Researcher: The target is 2'-5' RNA ligase from Actinomycetes.

Target sequence: MTADASASFVSGQTALVVPVPEAEPAVRAWRDRFDPAARAGVPAHVTVLFPFLPEPLVDAGTRAALDEIFGSHPSFDVRFEDCGRFPGLLYLAPAPDAPFRRLTEAVVARWPEAPPYGGKYEPHPHLTVAQSHDDTLLDEAEADIRTGLPFSARVSKVDLVAYTGTDWQHRTSFALR

Starting minibinder sequence: MSEREKFKQAALKVKEELLKNLSEEEAQEVKYIFKFALKKFKSIEEFLKAFPEYKDAFKRILQ

A model of the two together, with the target as the first chain:
């Protein structure tokens, strides 16, 4: 995924994300400079599903269904101790990643019309740090990030965020059990 | 032909016509909205209740 291709957000898009504030000390400076999602206002996170339904379709019934789905999944601890790469993208890998995959699967099962990445399901949970065509830059970022690893986080909620045309803004938080 | 099938045909026609004259950003928005509309809604009336900004386009294009 190239940085310019992934930066195309559309007004009214929504996403379901797990915030990971414990990552911010290690990743914030890199994300602010090299992650389009951070520049558009999304804090450090692991994506559960993007894009979800257009915002006008996320009505009270949809929010109630999300609340029921996520409320049936236990909160869990996760550890970030390794980095990974997609082409042009440096990320932190959560361990275990299966609880994230289960959250995605549950949402997709209920709303099959919103599959990940326009129909290609991607069961690879990750926390993006930087996007760049410059592998030397990504190597530098990785070396710096590793000085702040490992860290642990508690996953206790999923947030619905919506793109306004200029930035992503929080709408609703859904608690895990 | 069912009301749902009538809607799908109408929505595809409107989508295609709108895409002919839009900027890249506007085109991406139309593609995103209509992707879900074609799966979610059973009628033009139901769609336009959720997305009233398309009312004039449906009227103009479907005449």
């Amino acid at each position: 995924m190239t940085a310019d291709a992934s930066a195309s957000f559309v007004s009214g898009q929504t996403a379901l994300v797990v915030p990971v504030p414990e990552a911010e000390p290690a990743v914030r400076a890199w994300r602010d400079r090299f992650d389009p999602a951070a520049r558009a206002g999304v804090p450090a996170h692991v994506t559960v599903l993007f894009p979800f339904l257009p915002e006008p379709l996320v009505d009270a019934g949809t929010r109630a269904a999300l609340d029921e789905i996520f409320g049936s999944h236990p909160s869990f601890d996760v550890r970030f101790e390794d980095c990974g790469r997609f082409p042009g993208l440096l990320y932190l890998a959560p361990a275990p990643d299966a609880p994230f995959r289960r959250l995605t699967e549950a949402v997709v099962a209920r709303w099959p019309e919103a599959p990940p990445y326009g129909g290609k399901y991607e069961p690879h949970p990750h926390l993006t740090v930087a996007q760049s065509h410059d592998d030397t830059l990504l190597d530098e970022a990785e070396a710096d990030i590793r000085t702040g690893l490992p860290f642990s986080a508690r996953v206790s909620k999923v947030d619905l965020v919506a793109y306004t045309g200029t930035d992503w803004q929080h709408r609703t938080s859904f608690a895990l059990r | 032909m069912s009301e749902r099938e009538k809607f799908k045909q109408a929505a595809l026609k409107v989508k295609e016509e709108l895409l002919k004259n839009l900027s890249e950003e506007e085109a991406q928005e139309v593609k995103y909205i209509f992707k879900f509309a074609l799966k979610k809604f059973k009628s033009i009336e139901e769609f336009l209740k959720a997305f009233p900004e398309y009312k004039d386009a449906f009227k103009r294009i479907l005449q």

Modeller: The structures are computed, so every effect on binding is a prediction rather than a measurement.

Researcher: Lys35His+Phe36Asn changes the binder's second helix. The starting design has no reliable placement on the target, so neither old residue has known contacts. Which way does binding move?

Modeller: Downward: predicted binding deteriorates. The variant cannot be placed either, so contacts offer no explanation. The starting design remains the parent sequence.

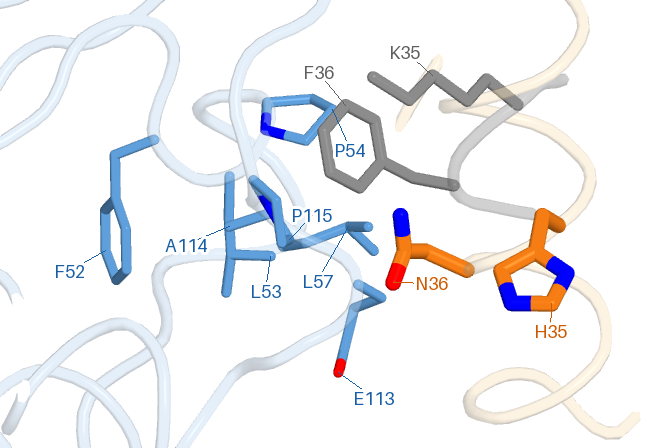
Lys35His+Phe36Asn near target Leu53, Pro54 and Glu113, with old side chains gray, new ones orange and target residues blue. Each close-up shows one of several predicted models, with close polar atoms joined by dashes; the text follows the consensus of the predictions, so the two can differ.

Researcher: Tyr32His+Phe41Glu replaces two aromatics, in the second helix and a loop, again without assignable contacts. Is it likely to harm binding?

Modeller: Yes, it is predicted to be harmful, and the parent sequence stays. There is still no dependable binding arrangement to show why.

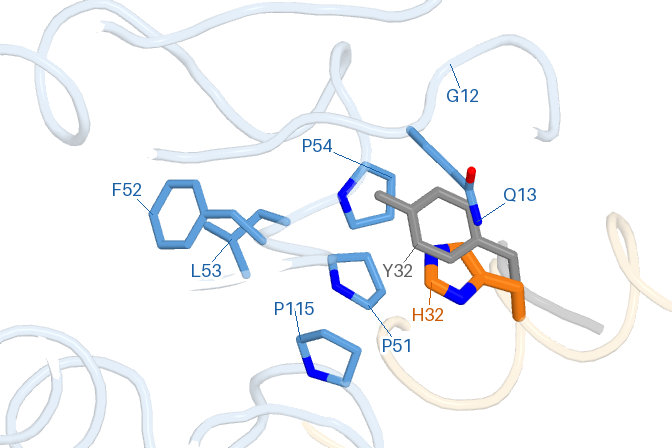
Tyr32His near target Gln13, Pro51, Phe52 and Pro54.

Researcher: Phe41Ile changes only that loop residue, whose partners are unknown. Would dropping it mean missing a better binder?

Modeller: Yes, it is predicted to bind better and becomes the parent sequence. The binder now has a defined placement, with its Ile41 against target Leu57. A branched aliphatic side chain may fit that leucine better than a ring does.

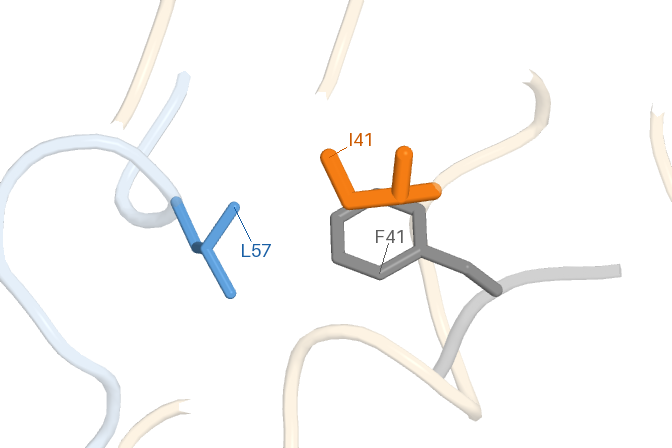
Phe41Ile beside target Leu57.

Researcher: Glu29Phe replaces a second-helix glutamate that rests on target Val10. Would you keep the variant or drop it?

Modeller: Keep it; predicted binding improves greatly. Binder Phe29 covers target Val10, Gly12, Gln13 and Pro54, a patch that probably suits a broad ring better than a charge. Its neighbours shift too. Binder Tyr32 leaves target Gln13 and moves a hydrogen bond from the backbone of target Leu53 to that of Pro51. Binder Ile33 and Phe36 reach target Pro54 and Leu57 respectively, while binder Lys40 leaves target Leu53.

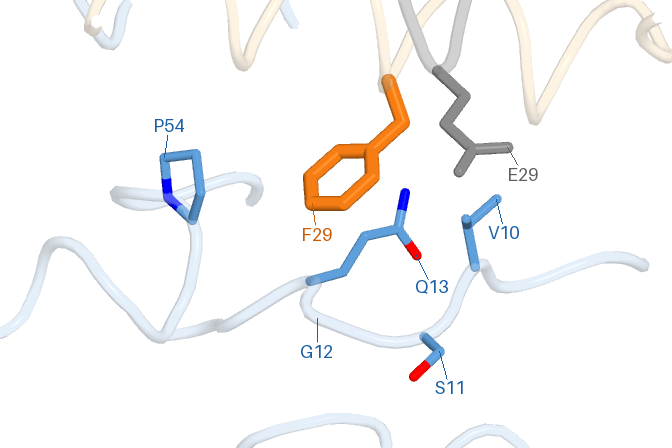
Glu29Phe among target Val10, Gly12, Gln13 and Pro54.

Researcher: In the same helix, binder Glu25 touches target Ser8, and binder Phe36 lies against target Leu53, Pro54, Leu57, Glu113 and Ala114. In which direction does Glu25Tyr+Phe36Tyr take binding?

Modeller: Sharply downward in the prediction, so the parent sequence stays. The binder loses its defined placement. An added hydroxyl at position 36 may sit badly among mostly nonpolar partners, but either mutation could be responsible.

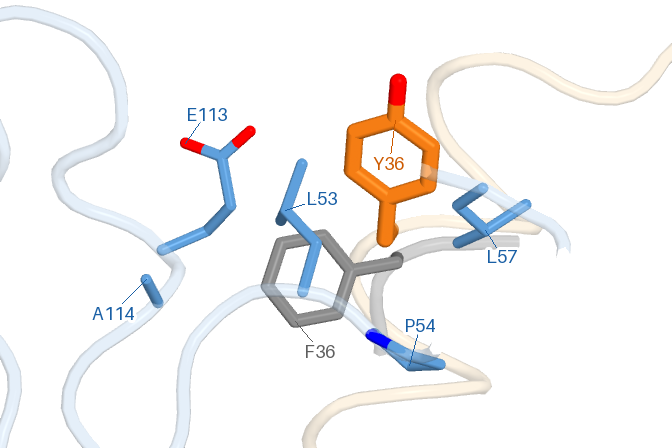
Phe36Tyr near target Leu53, Pro54, Leu57 and Glu113.

Researcher: Binder Tyr32 touches target Pro51, Phe52 and Pro54, and hydrogen-bonds to the backbone of the first two. Does Tyr32Phe reduce affinity?

Modeller: Yes, predicted affinity falls, and the variant is set aside. Binder Phe32 contacts target Phe52, Leu53, Pro54 and Ala114. Removing the hydroxyl removes those hydrogen bonds, and in this parent sequence the new packing apparently does not compensate.

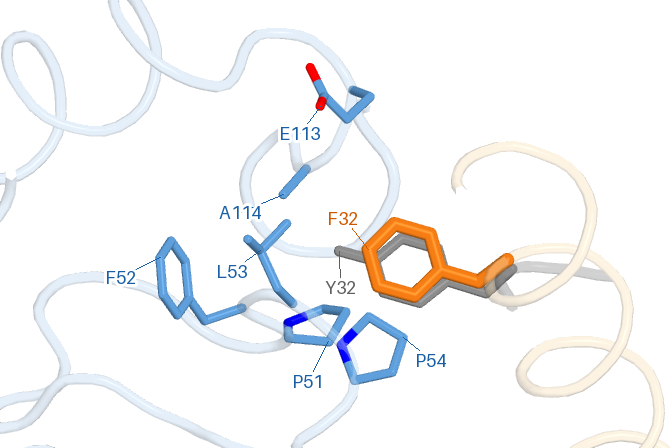
Tyr32Phe beside target Pro51, Phe52, Pro54 and Ala114.

Researcher: Glu25Asp+Phe29Leu shortens the side chain on target Ser8 and replaces the ring on target Val10, Gly12, Gln13 and Pro54. Is that likely to be harmful?

Modeller: Yes, it is predicted to be very harmful, so neither mutation is kept. No reliable placement remains. Leucine may be a poor substitute for a flat ring, though its effect cannot be separated from the aspartate's.

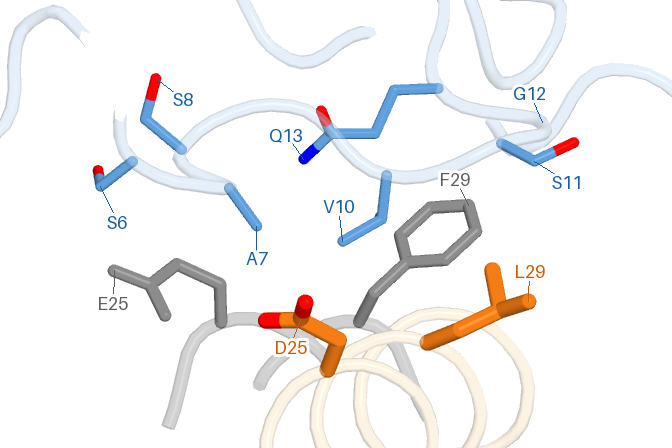
Glu25Asp+Phe29Leu near target Ser8, Val10, Gly12 and Gln13.

Researcher: Ile33Val trims a second-helix residue that touches target Pro54. If I leave it out, do I miss a better binder?

Modeller: Yes, keep it; modelled binding improves. Binder Val33 still touches target Pro54. Target Leu57 now meets binder Ile41 instead of binder Phe36, and binder Tyr32 loses its packing and hydrogen bond with target Phe52. The smaller residue may let the helix settle differently, but these contacts do not clearly explain the gain.

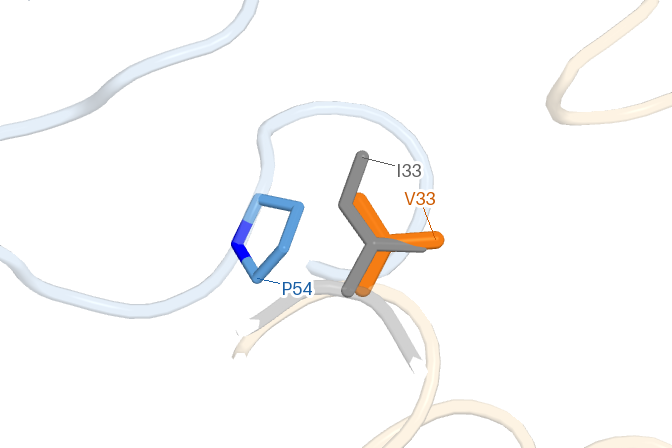
Ile33Val beside target Pro54.

Researcher: Binder Tyr32 now sits against target Pro51, Pro54 and Ala114, and binder Phe36 against target Leu53, Glu113 and Ala114. Would you keep or drop Tyr32Phe+Phe36Val?

Modeller: Keep it; predicted binding improves. Binder Phe32 spans target Pro51, Phe52, Leu53, Pro54 and Ala114, while binder Val36 meets target Leu53, Pro54 and Leu57. This comes despite lost salt bridges from binder Glu24 and Lys39 to target Lys120 and Glu113, and a lost hydrogen bond from binder Lys40 to the backbone of target Leu57. Tyr32Phe alone is unfavorable in the earlier parent sequence, so context seems to matter: smaller neighbours at 33 and 36 may help the ring seat.

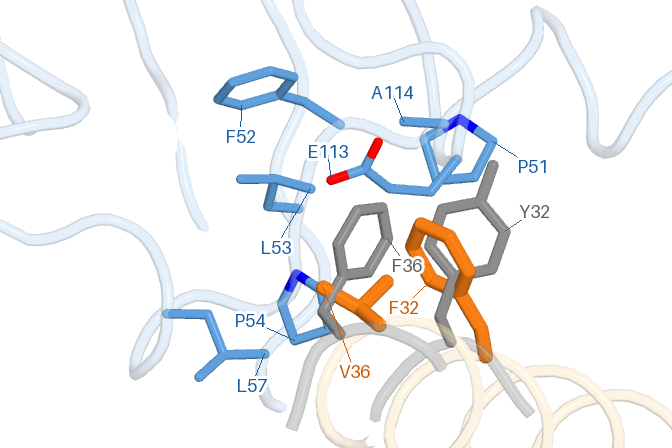
Tyr32Phe+Phe36Val among target Pro51, Phe52, Leu53, Pro54 and Leu57.

Researcher: Glu25Pro+Val36Ala replaces the glutamate on target Ser8 and the valine on target Leu53, Pro54 and Leu57. Which way does binding go, if it changes?

Modeller: Upward: computed binding improves, and both mutations carry forward. Binder Pro25 keeps the contact with target Ser8, binder Ala36 only grazes the target, and binder Lys39 regains its salt bridge with target Glu113. Proline may steady the beginning of the helix, or alanine may allow a closer approach, but neither can be credited alone.

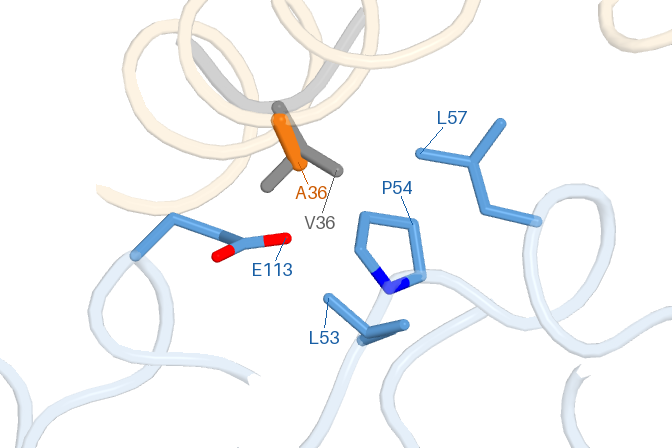
Val36Ala near target Leu53, Pro54, Leu57 and Glu113.

Researcher: Binder Lys39, in the second helix, lies along target Glu113 as well as pairing with its charge. Does Lys39Leu reduce affinity?

Modeller: No, predicted affinity stays about the same, and the parent sequence is retained. Binder Leu39 still touches target Glu113, without the salt bridge. That bridge probably adds little, as is common for charge pairs exposed to water.

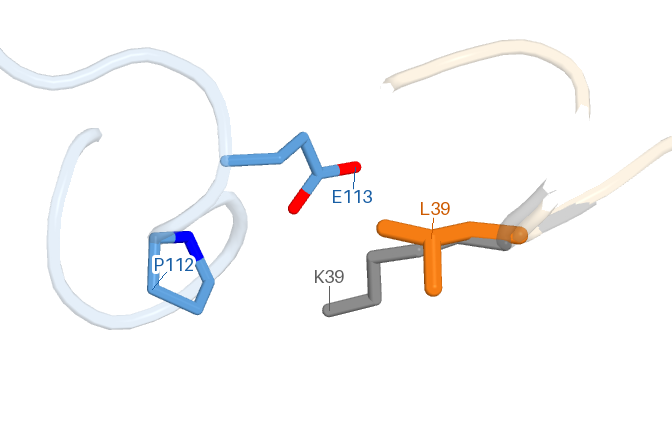
Lys39Leu beside target Pro112 and Glu113.

Researcher: In that helix, binder Gln28 just brushes target Lys120, and binder Phe29 covers target Val10, Gly12, Gln13 and Pro54. Is Gln28Lys+Phe29Arg likely to hurt binding?

Modeller: Yes, the predicted loss is large, so the variant is discarded. Both new residues touch target Val10, and binder Lys28 and Arg29 hydrogen-bond to the backbone of target Ser8 and Ser11 respectively. However, position 29 loses its other partners, and binder Phe32 trades target Phe52, Leu53 and Ala114 for Gln13. The new polar contacts apparently cannot replace the lost ring packing.

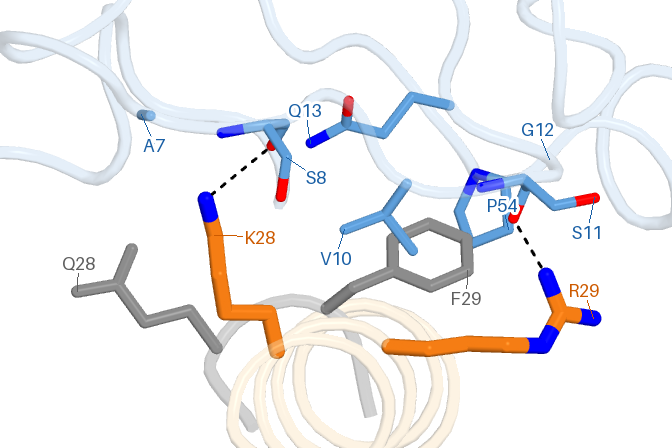
Gln28Lys+Phe29Arg near target Ser8, Val10, Ser11 and Pro54.

Researcher: Phe32Leu+Lys39Arg replaces the ring on target Pro51 through Pro54 and Ala114, and the lysine paired with target Glu113. Would skipping it mean missing a better binder?

Modeller: No, it is expected to bind about the same, so the parent sequence stands. Binder Leu32 retains target Pro51, Pro54 and Ala114. Binder Arg39 keeps the salt bridge and adds target Pro112, while binder Lys35 loses its hydrogen bond to the backbone of target Glu113. Leucine may be bulky enough, or gains and losses may cancel.

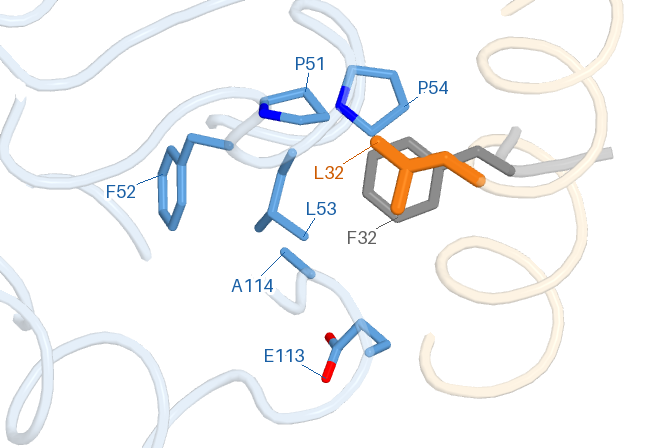
Phe32Leu among target Pro51, Phe52, Pro54 and Ala114.

Researcher: Phe29Asp changes only the residue covering target Val10, Gly12, Gln13 and Pro54. Keep it or drop it?

Modeller: Drop it; predicted binding suffers greatly. The binder can no longer be placed with confidence. Aspartate is probably too short to cover this patch, and burying its charge without a partner would be costly.

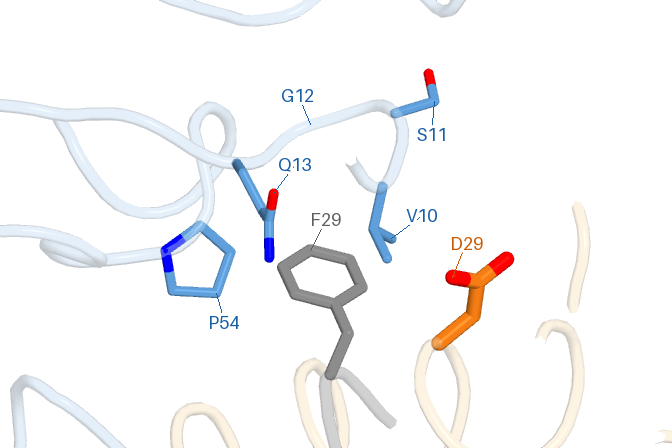
Phe29Asp near target Val10, Gly12, Gln13 and Pro54.

Researcher: Phe29His puts a smaller, more polar ring in place of the phenylalanine on that same patch. What is the direction of any change?

Modeller: There is no clear change in predicted binding, and phenylalanine stays. Binder His29 holds target Val10 and Gln13, while binder Pro25 and Ala36 pick up target Val10 and Pro54 respectively. A flat ring seems sufficient, perhaps helped by those neighbours.

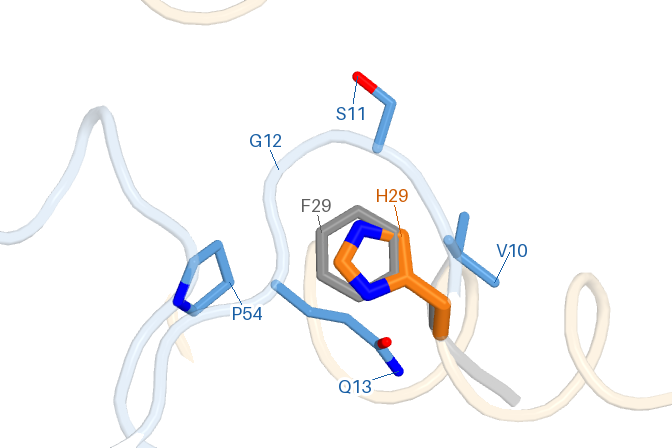
Phe29His near target Val10, Gly12, Gln13 and Pro54.

Researcher: Binder Phe32 contacts target Pro51, Phe52, Leu53, Pro54 and Ala114. Does Phe32Val reduce affinity?

Modeller: Yes, modelled affinity drops, so the parent sequence is unchanged. Binder Val32 reaches only target Pro54, and binder Lys35 loses its hydrogen bond to target Glu113. The leucine-containing variant also loses that bond without a net penalty, so valine's short reach is the likelier cause.

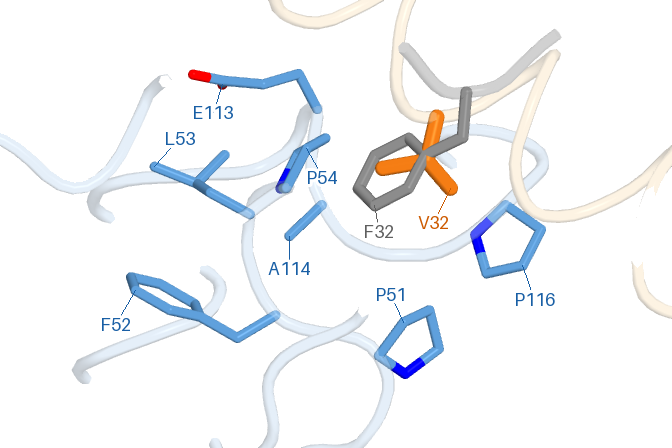
Phe32Val near target Pro51, Phe52, Pro54 and Ala114.

Researcher: Phe29Tyr adds a hydroxyl to the ring on target Val10, Gly12, Gln13 and Pro54. Is it likely to be harmful?

Modeller: No, it is predicted to be neutral, and it is not carried forward. Binder Tyr29 keeps those contacts and adds a hydrogen bond to the backbone of target Gly12. That bond may only repay the cost of taking the hydroxyl out of water.

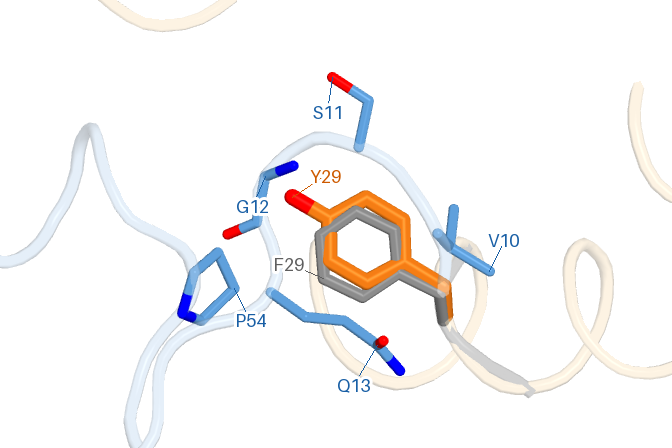
Phe29Tyr among target Val10, Gly12, Gln13 and Pro54.

Researcher: Which design is best overall?

Modeller: The one carrying Glu25Pro+Glu29Phe+Tyr32Phe+Ile33Val+Phe36Ala+Phe41Ile. It has a confidently modelled interface and is predicted to bind far better than the start.

Final sequence: MSEREKFKQAALKVKEELLKNLSEPEAQFVKFVFKAALKKIKSIEEFLKAFPEYKDAFKRILQ

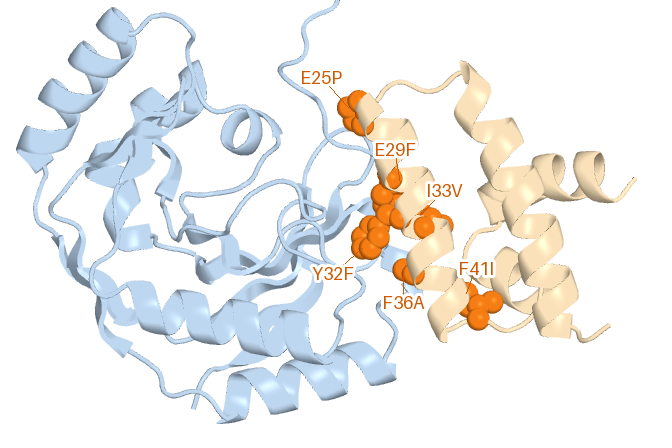
The whole final complex, with the target pale blue, the binder pale orange and side chains that differ from the start as orange spheres.

Researcher: What does this target want from a binder?

Modeller: The predictions favor a largely nonpolar helix face around target Pro54. Binder position 29 needs a flat ring against target Val10 and Gln13, with phenylalanine, tyrosine and histidine performing alike. Position 32 favors a large hydrophobic side chain spanning target Pro51 through Pro54 and Ala114, and whether a hydroxyl helps there seems to depend on its neighbours.

Around those anchors, the predictions favor binder Val33 on target Pro54 and binder Ile41 on target Leu57. Proline at 25 and small residues at 36 have support only from paired mutations. The unchanged binder Phe51 adds packing against target Pro54, Pro56 and Leu57. Binder Lys35 and Lys39 engage target Glu113, and binder Lys40 engages target Asp59 and Thr62, although the charge at 39 appears dispensable.

The predictions argue against charged residues at binder position 29 and a side chain as short as valine at 32. Leucine at 29 and tyrosine or asparagine at 36 are also suspect, though each appears only alongside another mutation.